Substitutions in a minibinder against MgsR

The target is the regulatory protein MgsR.

Target sequence: MSYIFLQYPKCSTCKKAQNWLNWNKVSYESRHIVDETPSIDELTTWIEKSGLPVEKFFNSNGIVYKNMGLKDKLPEMSKEEKIDLLSTNGMLIKRPIFVSDNLVLIGFKEADWKKILEL

Starting binder sequence: GEESEEEREEYEVMIRQLERRVARVKSKRDRRRLERYLREVKRLRGSKRGRKIFEKAFFFLFRVRRRERRQQ

Folding the sequences together gives this model.
């Protein structure tokens, strides 16, 4: 099973998730969510796999989200436009993301990650 | 505080990303307008007015880039 861990290294939640993964000896490839921002195709696939609404993929607590007034703008946008917007700037994307062929985990919640990864 | 420092770093990343994307705008008129927004965003860094100008620039760029992609 090949896992990719998308992170922003200076994010405290990402640091917590990475330490947790390493403690549990989970193997993964690390990917910088800003320098290697997910493509429209990747986001489309991950959102569908997750079963979550596209809004869950936005970093709604971030200064970027707030500065762009996205709370008021997202309801006016199509799903396609939202995915396009996410692909323009990795700082808009909720992090960390942990993905494989069979799963998508978004945002670090230790209990959820433990259960889904069977740890 | 810690949240304030992390917020400043996120904002600086955003400005750099905006600069990179503006440089790729094909329309000279649109690019000039966005460059004026960028200068104001940098000058007003950290202020309420700077954040509003950033918002306008970001969405203007978003719509310009979508238009340009459809024309290709």
């Amino acid at each position: 099973m090949s896992y990719i861990f998308l992170q922003y290294p200076k994010c405290s939640t990402c640091k917590k998730a990475q330490n947790w993964l390493n403690w549990n000896k989970v193997s993964y490839e690390s990917r910088h969510i800003v320098d290697e921002t997910p493509s429209i195709d990747e986001l489309t696939t991950w959102i569908e796999k997750s079963g979550l609404p596209v809004e869950k993929f936005f970093n709604s607590n971030g200064i970027v989200y707030k500065n762009m007034g996205l709370k008021d703008k997202l309801p006016e946008m199509s799903k396609e436009e939202k995915i396009d917007l996410l692909s323009t700037n990795g700082m808009l994307i909720k992090r960390p993301i942990f993905v494989s062929d069979n799963l998508v985990l978004i945002g670090f919640k230790e209990a959820d990650w433990k259960k889904i990864l069977e740890l | 505080g810690e949240e304030s420092e992390e917020e400043r770093e996120e904002y600086e990343v955003m400005i750099r990303q905006l600069e990179r994307r503006v440089a790729r705008v094909k329309s000279k008129r649109d690019r000039r307008r966005l460059e004026r927004y960028l200068r104001e965003v940098k000058r007003l860094r950290g202020s309420k007015r700077g954040r509003k100008i950033f918002e306008k620039a970001f969405f203007f760029l978003f719509r310009v880039r979508r238009r340009e992609r459809r024309q290709q």

All structures and binding effects here are predictions from computer models of the interface, not measurements.

How does the starting binder respond to E9->D in helix 1, together with E55->A and L61->Y in helix 3?

Prediction: Affinity is higher, and this variant becomes the running best. Binder D9 keeps the salt bridge to target K10 and adds a hydrogen bond to target Y8. A55 gives up a salt bridge to target K73 but still rests on M68, while Y61 reaches target T88, which leucine did not steadily touch. The new contacts may outweigh the losses, though no single substitution can be credited.

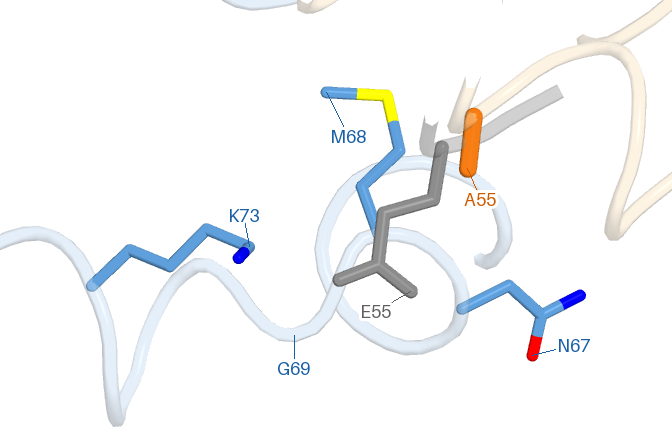
E55->A is shown near target M68 and K73, with the old side chain gray, the new one orange and target residues blue. Each close-up shows one of several predicted models, with close polar atoms joined by dashes; a bond that most other predictions lack is treated as absent in the text.

What happens when helix 3 of the running best receives F54->V, F58->M and R69->Y?

Prediction: The combination is about neutral and is not kept. Binder V54 loses the phenylalanine's faint contact with target V64 and M68. F58 lay against target M68, L85 and L92, whereas M58 only grazes M68 and N89. Y69 forfeits salt bridges to target E80 and D84. New packing from binder E5 and E6 around target K10 may compensate.

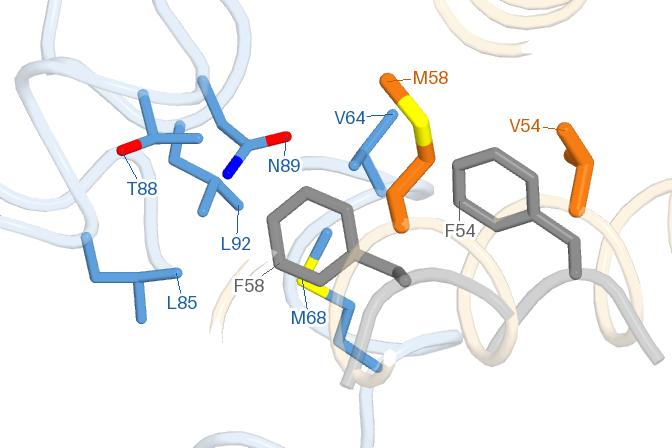
F58->M and F54->V are shown with target V64, M68, L85, N89 and L92.

What does R69->N do by itself?

Prediction: The variant is predicted to bind worse and is discarded. Binder R69 packs against target D84 and pairs with both D84 and E80, while the short, uncharged asparagine makes no lasting contact. A long, positive side chain probably suits this acidic patch, and the previous variant may have masked the loss through its other changes.

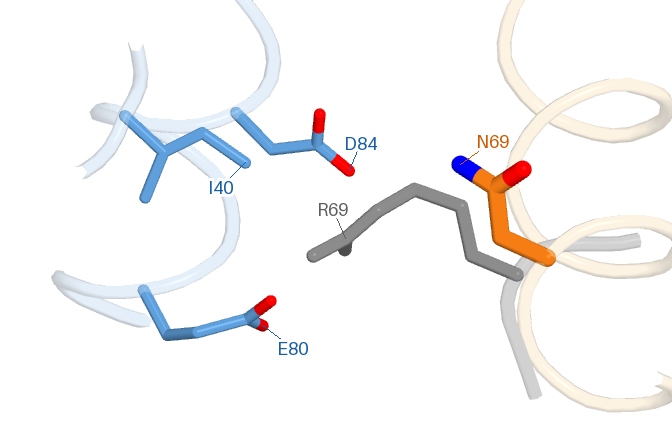
R69->N is shown with target I40, E80 and D84.

And what does F58->M do by itself?

Prediction: It is predicted to stabilize the complex, and it joins the running best. Binder residue 58 trades target M68, L85 and L92 for N89. Elsewhere, binder F54 settles against target V64 and binder R20 hydrogen-bonds to the backbone of target D35, although some contacts with target I63 disappear. Flexible methionine may let the helices seat differently, but the contacts do not clearly explain the gain. F54->V and R69->Y together apparently cancelled this benefit earlier.

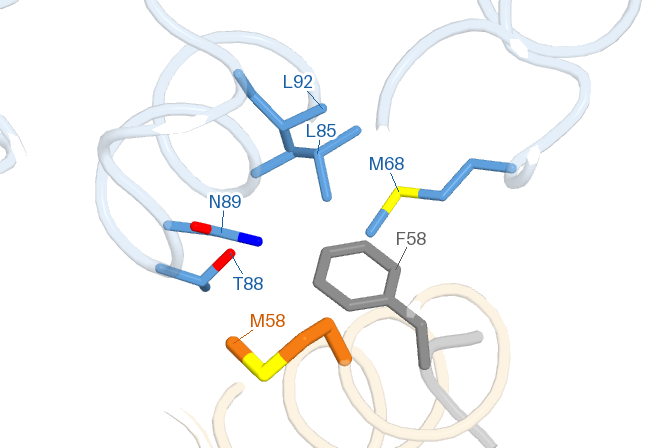
F58->M is shown with target M68, L85, N89 and L92.

How does the binder fare with E6->Q and E10->R in helix 1, plus F62->V in helix 3?

Prediction: It is a much poorer predicted binder, so the running best stands. Binder Q6 loses contact with target K10. R10 still touches target M91 but brings a positive charge close to target R95. F62 spanned target M77, D84, L85 and T88, of which valine reaches only L85. Charge repulsion and lost packing are both plausible causes.

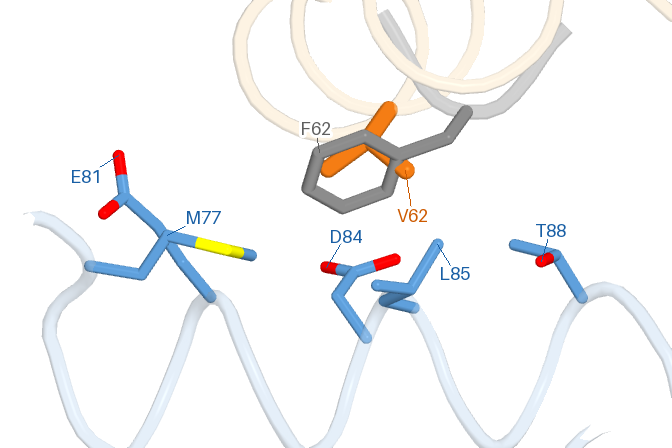
F62->V is shown with target M77, D84, L85 and T88.

What follows from E10->W and R20->H in helix 1, combined with F54->L in helix 3?

Prediction: Affinity is lower, and the variant is set aside. Binder W10 lies against target I63 and V64, where glutamate touched M91. H20 loses the hydrogen bond to the backbone of target D35, and L54 loses the phenylalanine's packing on target V64 and M91. The tryptophan's hydrophobic contacts seem insufficient to repay these losses.

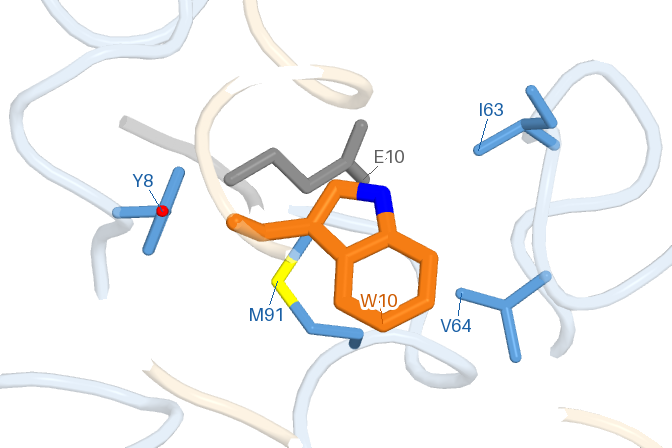
E10->W is shown with target I63, V64 and M91.

What is the effect of D9->E and R20->H in helix 1, with A55->I and F62->N in helix 3?

Prediction: The set is strongly deleterious and is dropped. Binder E9 forms a salt bridge with target K10, and I55 touches target N67 and M68 just as alanine did. H20 again loses the bond to target D35. Small, polar N62 retains target D84 and T88 but abandons the hydrophobic M77 and L85. Both replacements of F62 accompany large losses, which suggests that its ring matters, though neither is tested alone.

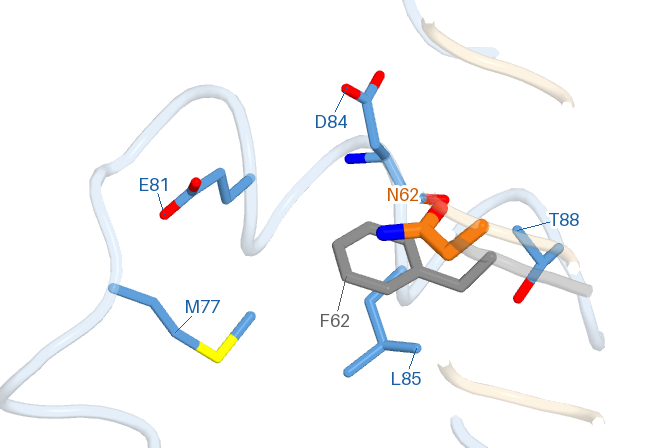
F62->N is shown with target M77, D84, L85 and T88.

What comes of the loop substitutions E3->Y and G46->I, along with M14->A in helix 1 and R49->E in helix 3?

Prediction: This variant is predicted to bind better and becomes the running best. Binder Y3 and I46 both pack against target I63, from positions that had no stable contact. A14 still touches target M91, and its backbone now hydrogen-bonds to target N89, perhaps because a small side chain allows a closer approach. E49, like the arginine before it, stays off the target. Binder E10 also regains the salt bridge to target R95 that it had in the starting design. Covering the hydrophobic I63 is a plausible benefit, but the substitutions cannot be separated.

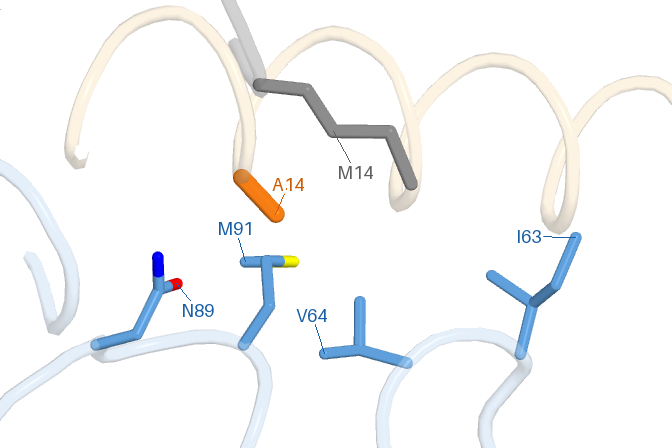
M14->A is shown with target I63, V64, N89 and M91.

How does D9->V in helix 1 affect the complex?

Prediction: It is essentially neutral, and D9 stays. Binder D9 hydrogen-bonds to target Y8 and pairs with target K10, while valine merely brushes them. These polar bonds may bring little net benefit, as often happens when water competes for the same groups.

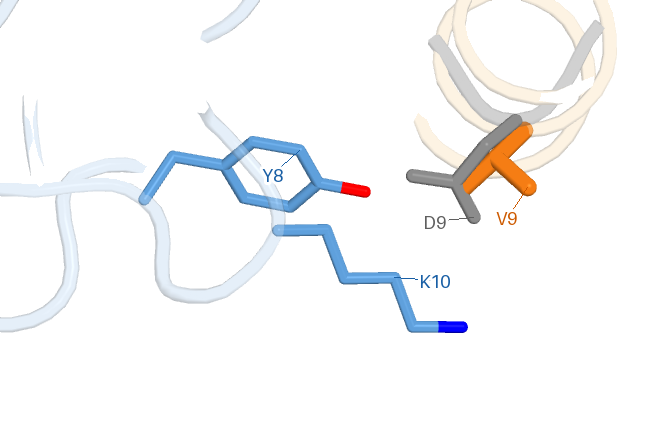
D9->V is shown with target Y8 and K10.

What if E7->L and E10->K in helix 1 accompany A55->Y and R69->K in helix 3?

Prediction: Affinity is far lower, and the variant is rejected. It has no reliably modelled position on the target, so its contacts cannot be read. In the running best, binder E7 touches target I63, A55 touches target M68, and E10 and R69 form salt bridges with target R95 and D84, respectively. Reversing the charge next to R95 is one suspect, and crowding by the bulky Y55 is another.

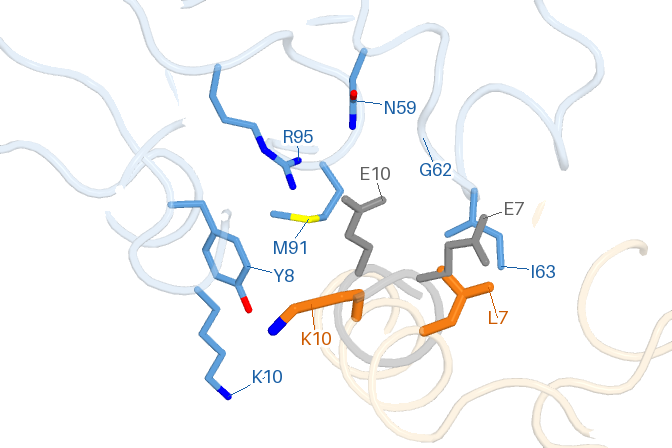
E10->K and E7->L are shown near target I63, M91 and R95, with the variant overlaid on the earlier design's pose.

How does helix 1 respond to E10->R, A14->D and L18->F?

Prediction: The complex is predicted to be strongly destabilized, so none of these is kept. The binder shifts on the target, and its R10 pairs with target D35, where glutamate engaged M91 and R95. D14 loses alanine's contacts with target N89 and M91, and F18 loses leucine's slight touch on N89. Binder Y3 and E7 also leave target I63. A positive residue at position 10 again accompanies a large loss, although placing a charged aspartate in the snug site at 14 could also be responsible.

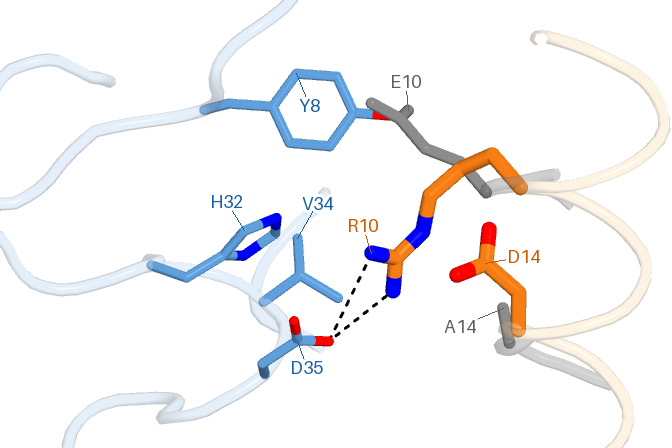
E10->R and A14->D are shown with target Y8, V34 and D35, with the old binder overlaid on the new pose.

What results from R20->I in helix 1 and M58->I, Y61->Q and R66->K in helix 3?

Prediction: The variant is a poorer predicted binder and is not carried forward. Binder I20 loses a marginal contact with target V34. I58 keeps target M68 and N89 but misses L92, which methionine reaches in the running best. Q61 only skims target T88, and K66 pairs with target E81 in place of E80 and D84. Several modest losses probably add up.

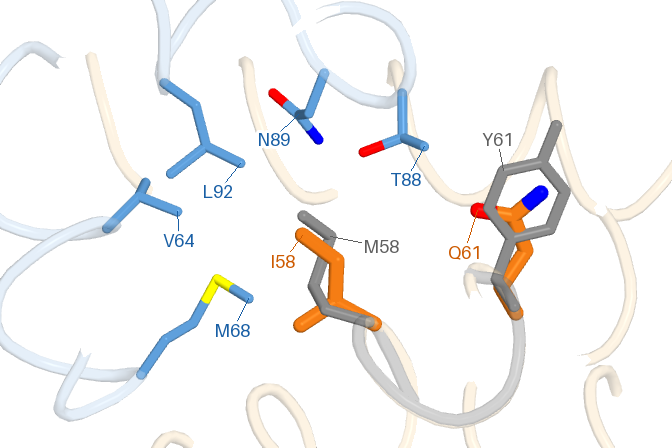
M58->I and Y61->Q are shown with target M68, T88, N89 and L92.

What does F59->W in helix 3 do to binding?

Prediction: Affinity is about unchanged, and F59 remains. Binder W59 keeps the packing on target M68, L70 and K73, extends to M77 and L85, and hydrogen-bonds to the backbone of M68. Meanwhile, binder A55 loses target M68 and binder M58 loses target L92. The larger ring may gain its contacts at its neighbours' expense.

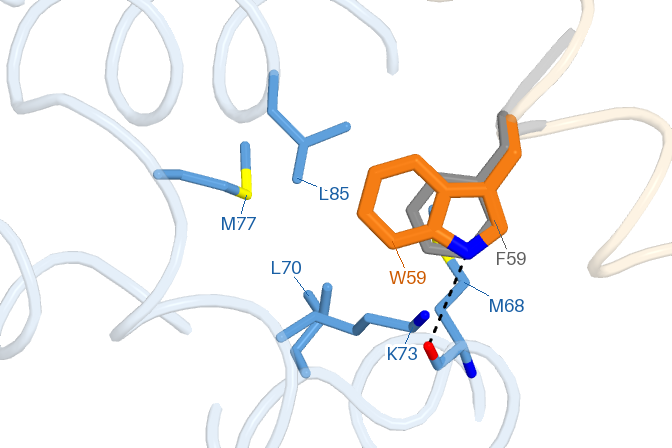
F59->W is shown with target M68, L70, K73, M77 and L85.

How does Q17->K in helix 1 fare alongside F59->L, R65->N and R69->K in helix 3?

Prediction: The variant is predicted to bind about equally well, and the running best is retained. Binder K17 keeps its contacts with target V34 and N89 but loses hydrogen bonds to T37 and G90. L59 lets go of target L70, and N65 gives up arginine's polar bonds to target D84 and S87. K69 preserves the salt bridge to D84, consistent with a preference for positive charge there. A new salt bridge between binder R20 and target D35 may help balance the losses.

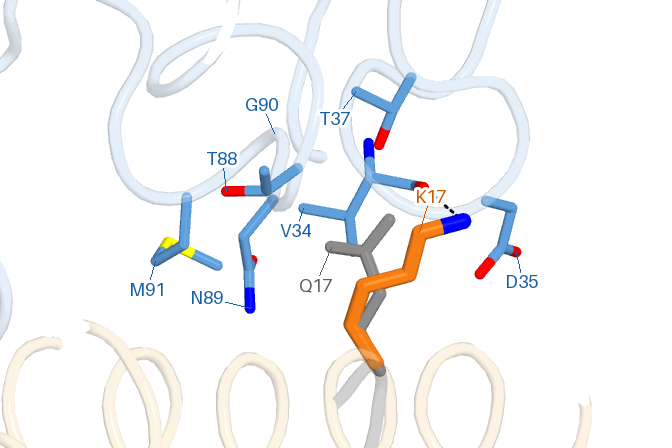
Q17->K is shown with target V34, T37, N89 and G90.

What happens with E5->Q and V13->A in helix 1, plus I53->L and F59->M in helix 3?

Prediction: The net effect is neutral, so these are left behind. Binder positions 5 and 53 have no persistent target contact before or after. A13 keeps target M91 but loses V34, and M59 holds only target M68. New contacts from binder E6 to target C11 and S12 may make up for the reduced packing.

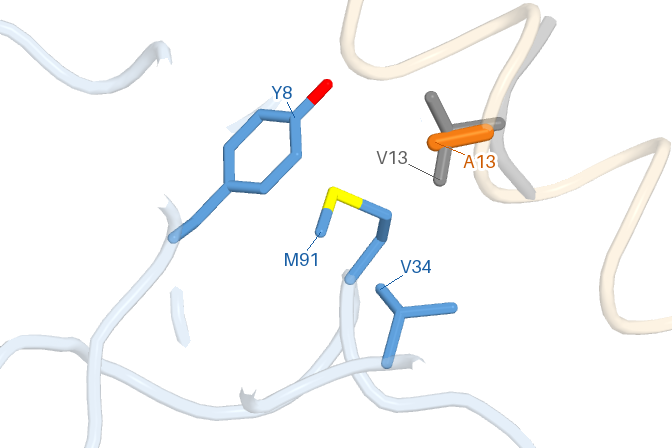
V13->A is shown with target Y8, V34 and M91.

What is the outcome of K52->A, F59->M and R65->A, all in helix 3?

Prediction: Affinity stays much the same, as does the running best. Binder residue 52 is off the target in either form, and M59 again touches only target M68. A65 loses all of arginine's contacts with target D84, S87 and T88. R65 therefore seems dispensable despite its bonds, perhaps because binder R66 and R69 also pair with D84 in the running best.

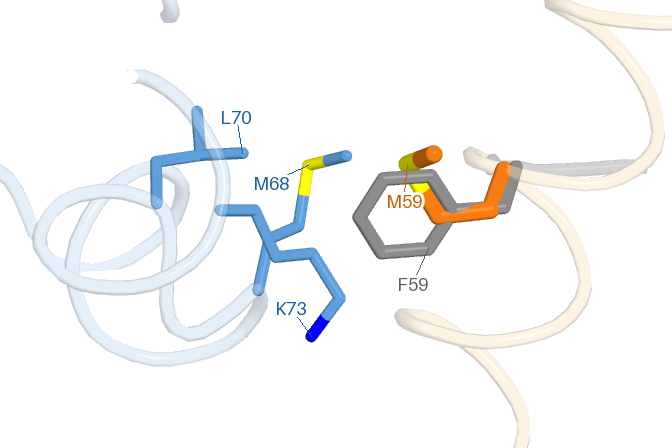
F59->M is shown with target M68, L70 and K73.

What does E7->D in helix 1 change?

Prediction: The substitution is neutral and is not adopted. Binder D7 packs against target I63 as glutamate does, so the slightly longer side chain appears unnecessary for this contact.

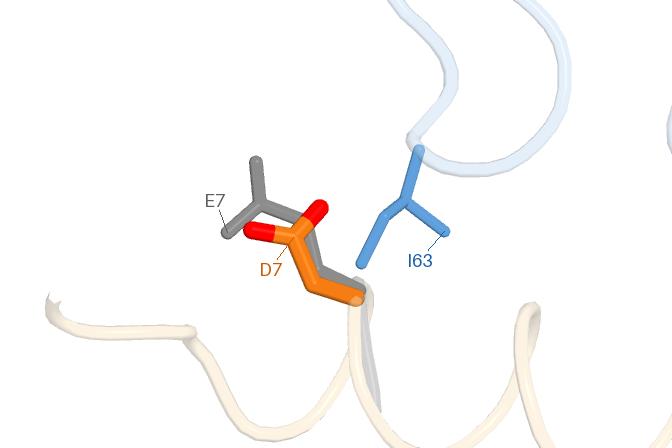
E7->D is shown with target I63.

The best design overall carries E3->Y, E9->D, M14->A, G46->I, R49->E, E55->A, F58->M and L61->Y. Its interface is confidently modelled, and its predicted affinity is far higher than that of the starting binder.

Final binder sequence: GEYSEEERDEYEVAIRQLERRVARVKSKRDRRRLERYLREVKRLRISKEGRKIFAKAMFFYFRVRRRERRQQ

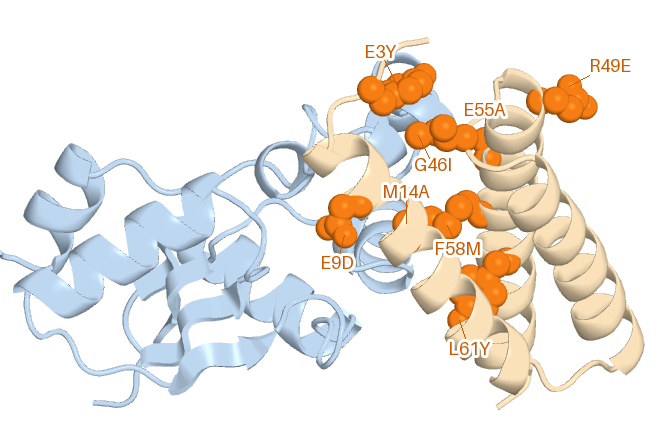
The final complex is shown with the target pale blue, the binder pale orange and the side chains that differ from the start as orange spheres.

On binder helix 3, the predictions favor a large hydrophobic residue such as F62 against target M77 and L85, methionine at 58 near target M68 and N89, and long, positive side chains at 66 and 69 facing target E80 and D84. On helix 1, they favor an acidic E10 beside target R95 and a small A14 against target N89 and M91. Hydrophobic cover for target I63 from binder Y3 and I46 also appears in the best design, as does Y61 on target T88. Only the preferences at 58 and 69 rest on single substitutions, and the others are inferred from combinations.

Binder positions 7, 9 and 65 appear tolerant, and 59 accepts several hydrophobic side chains, so extra contacts need not raise predicted affinity. The predictions argue against a positive charge at binder position 10, a small or polar residue at 62, and a short, uncharged one at 69.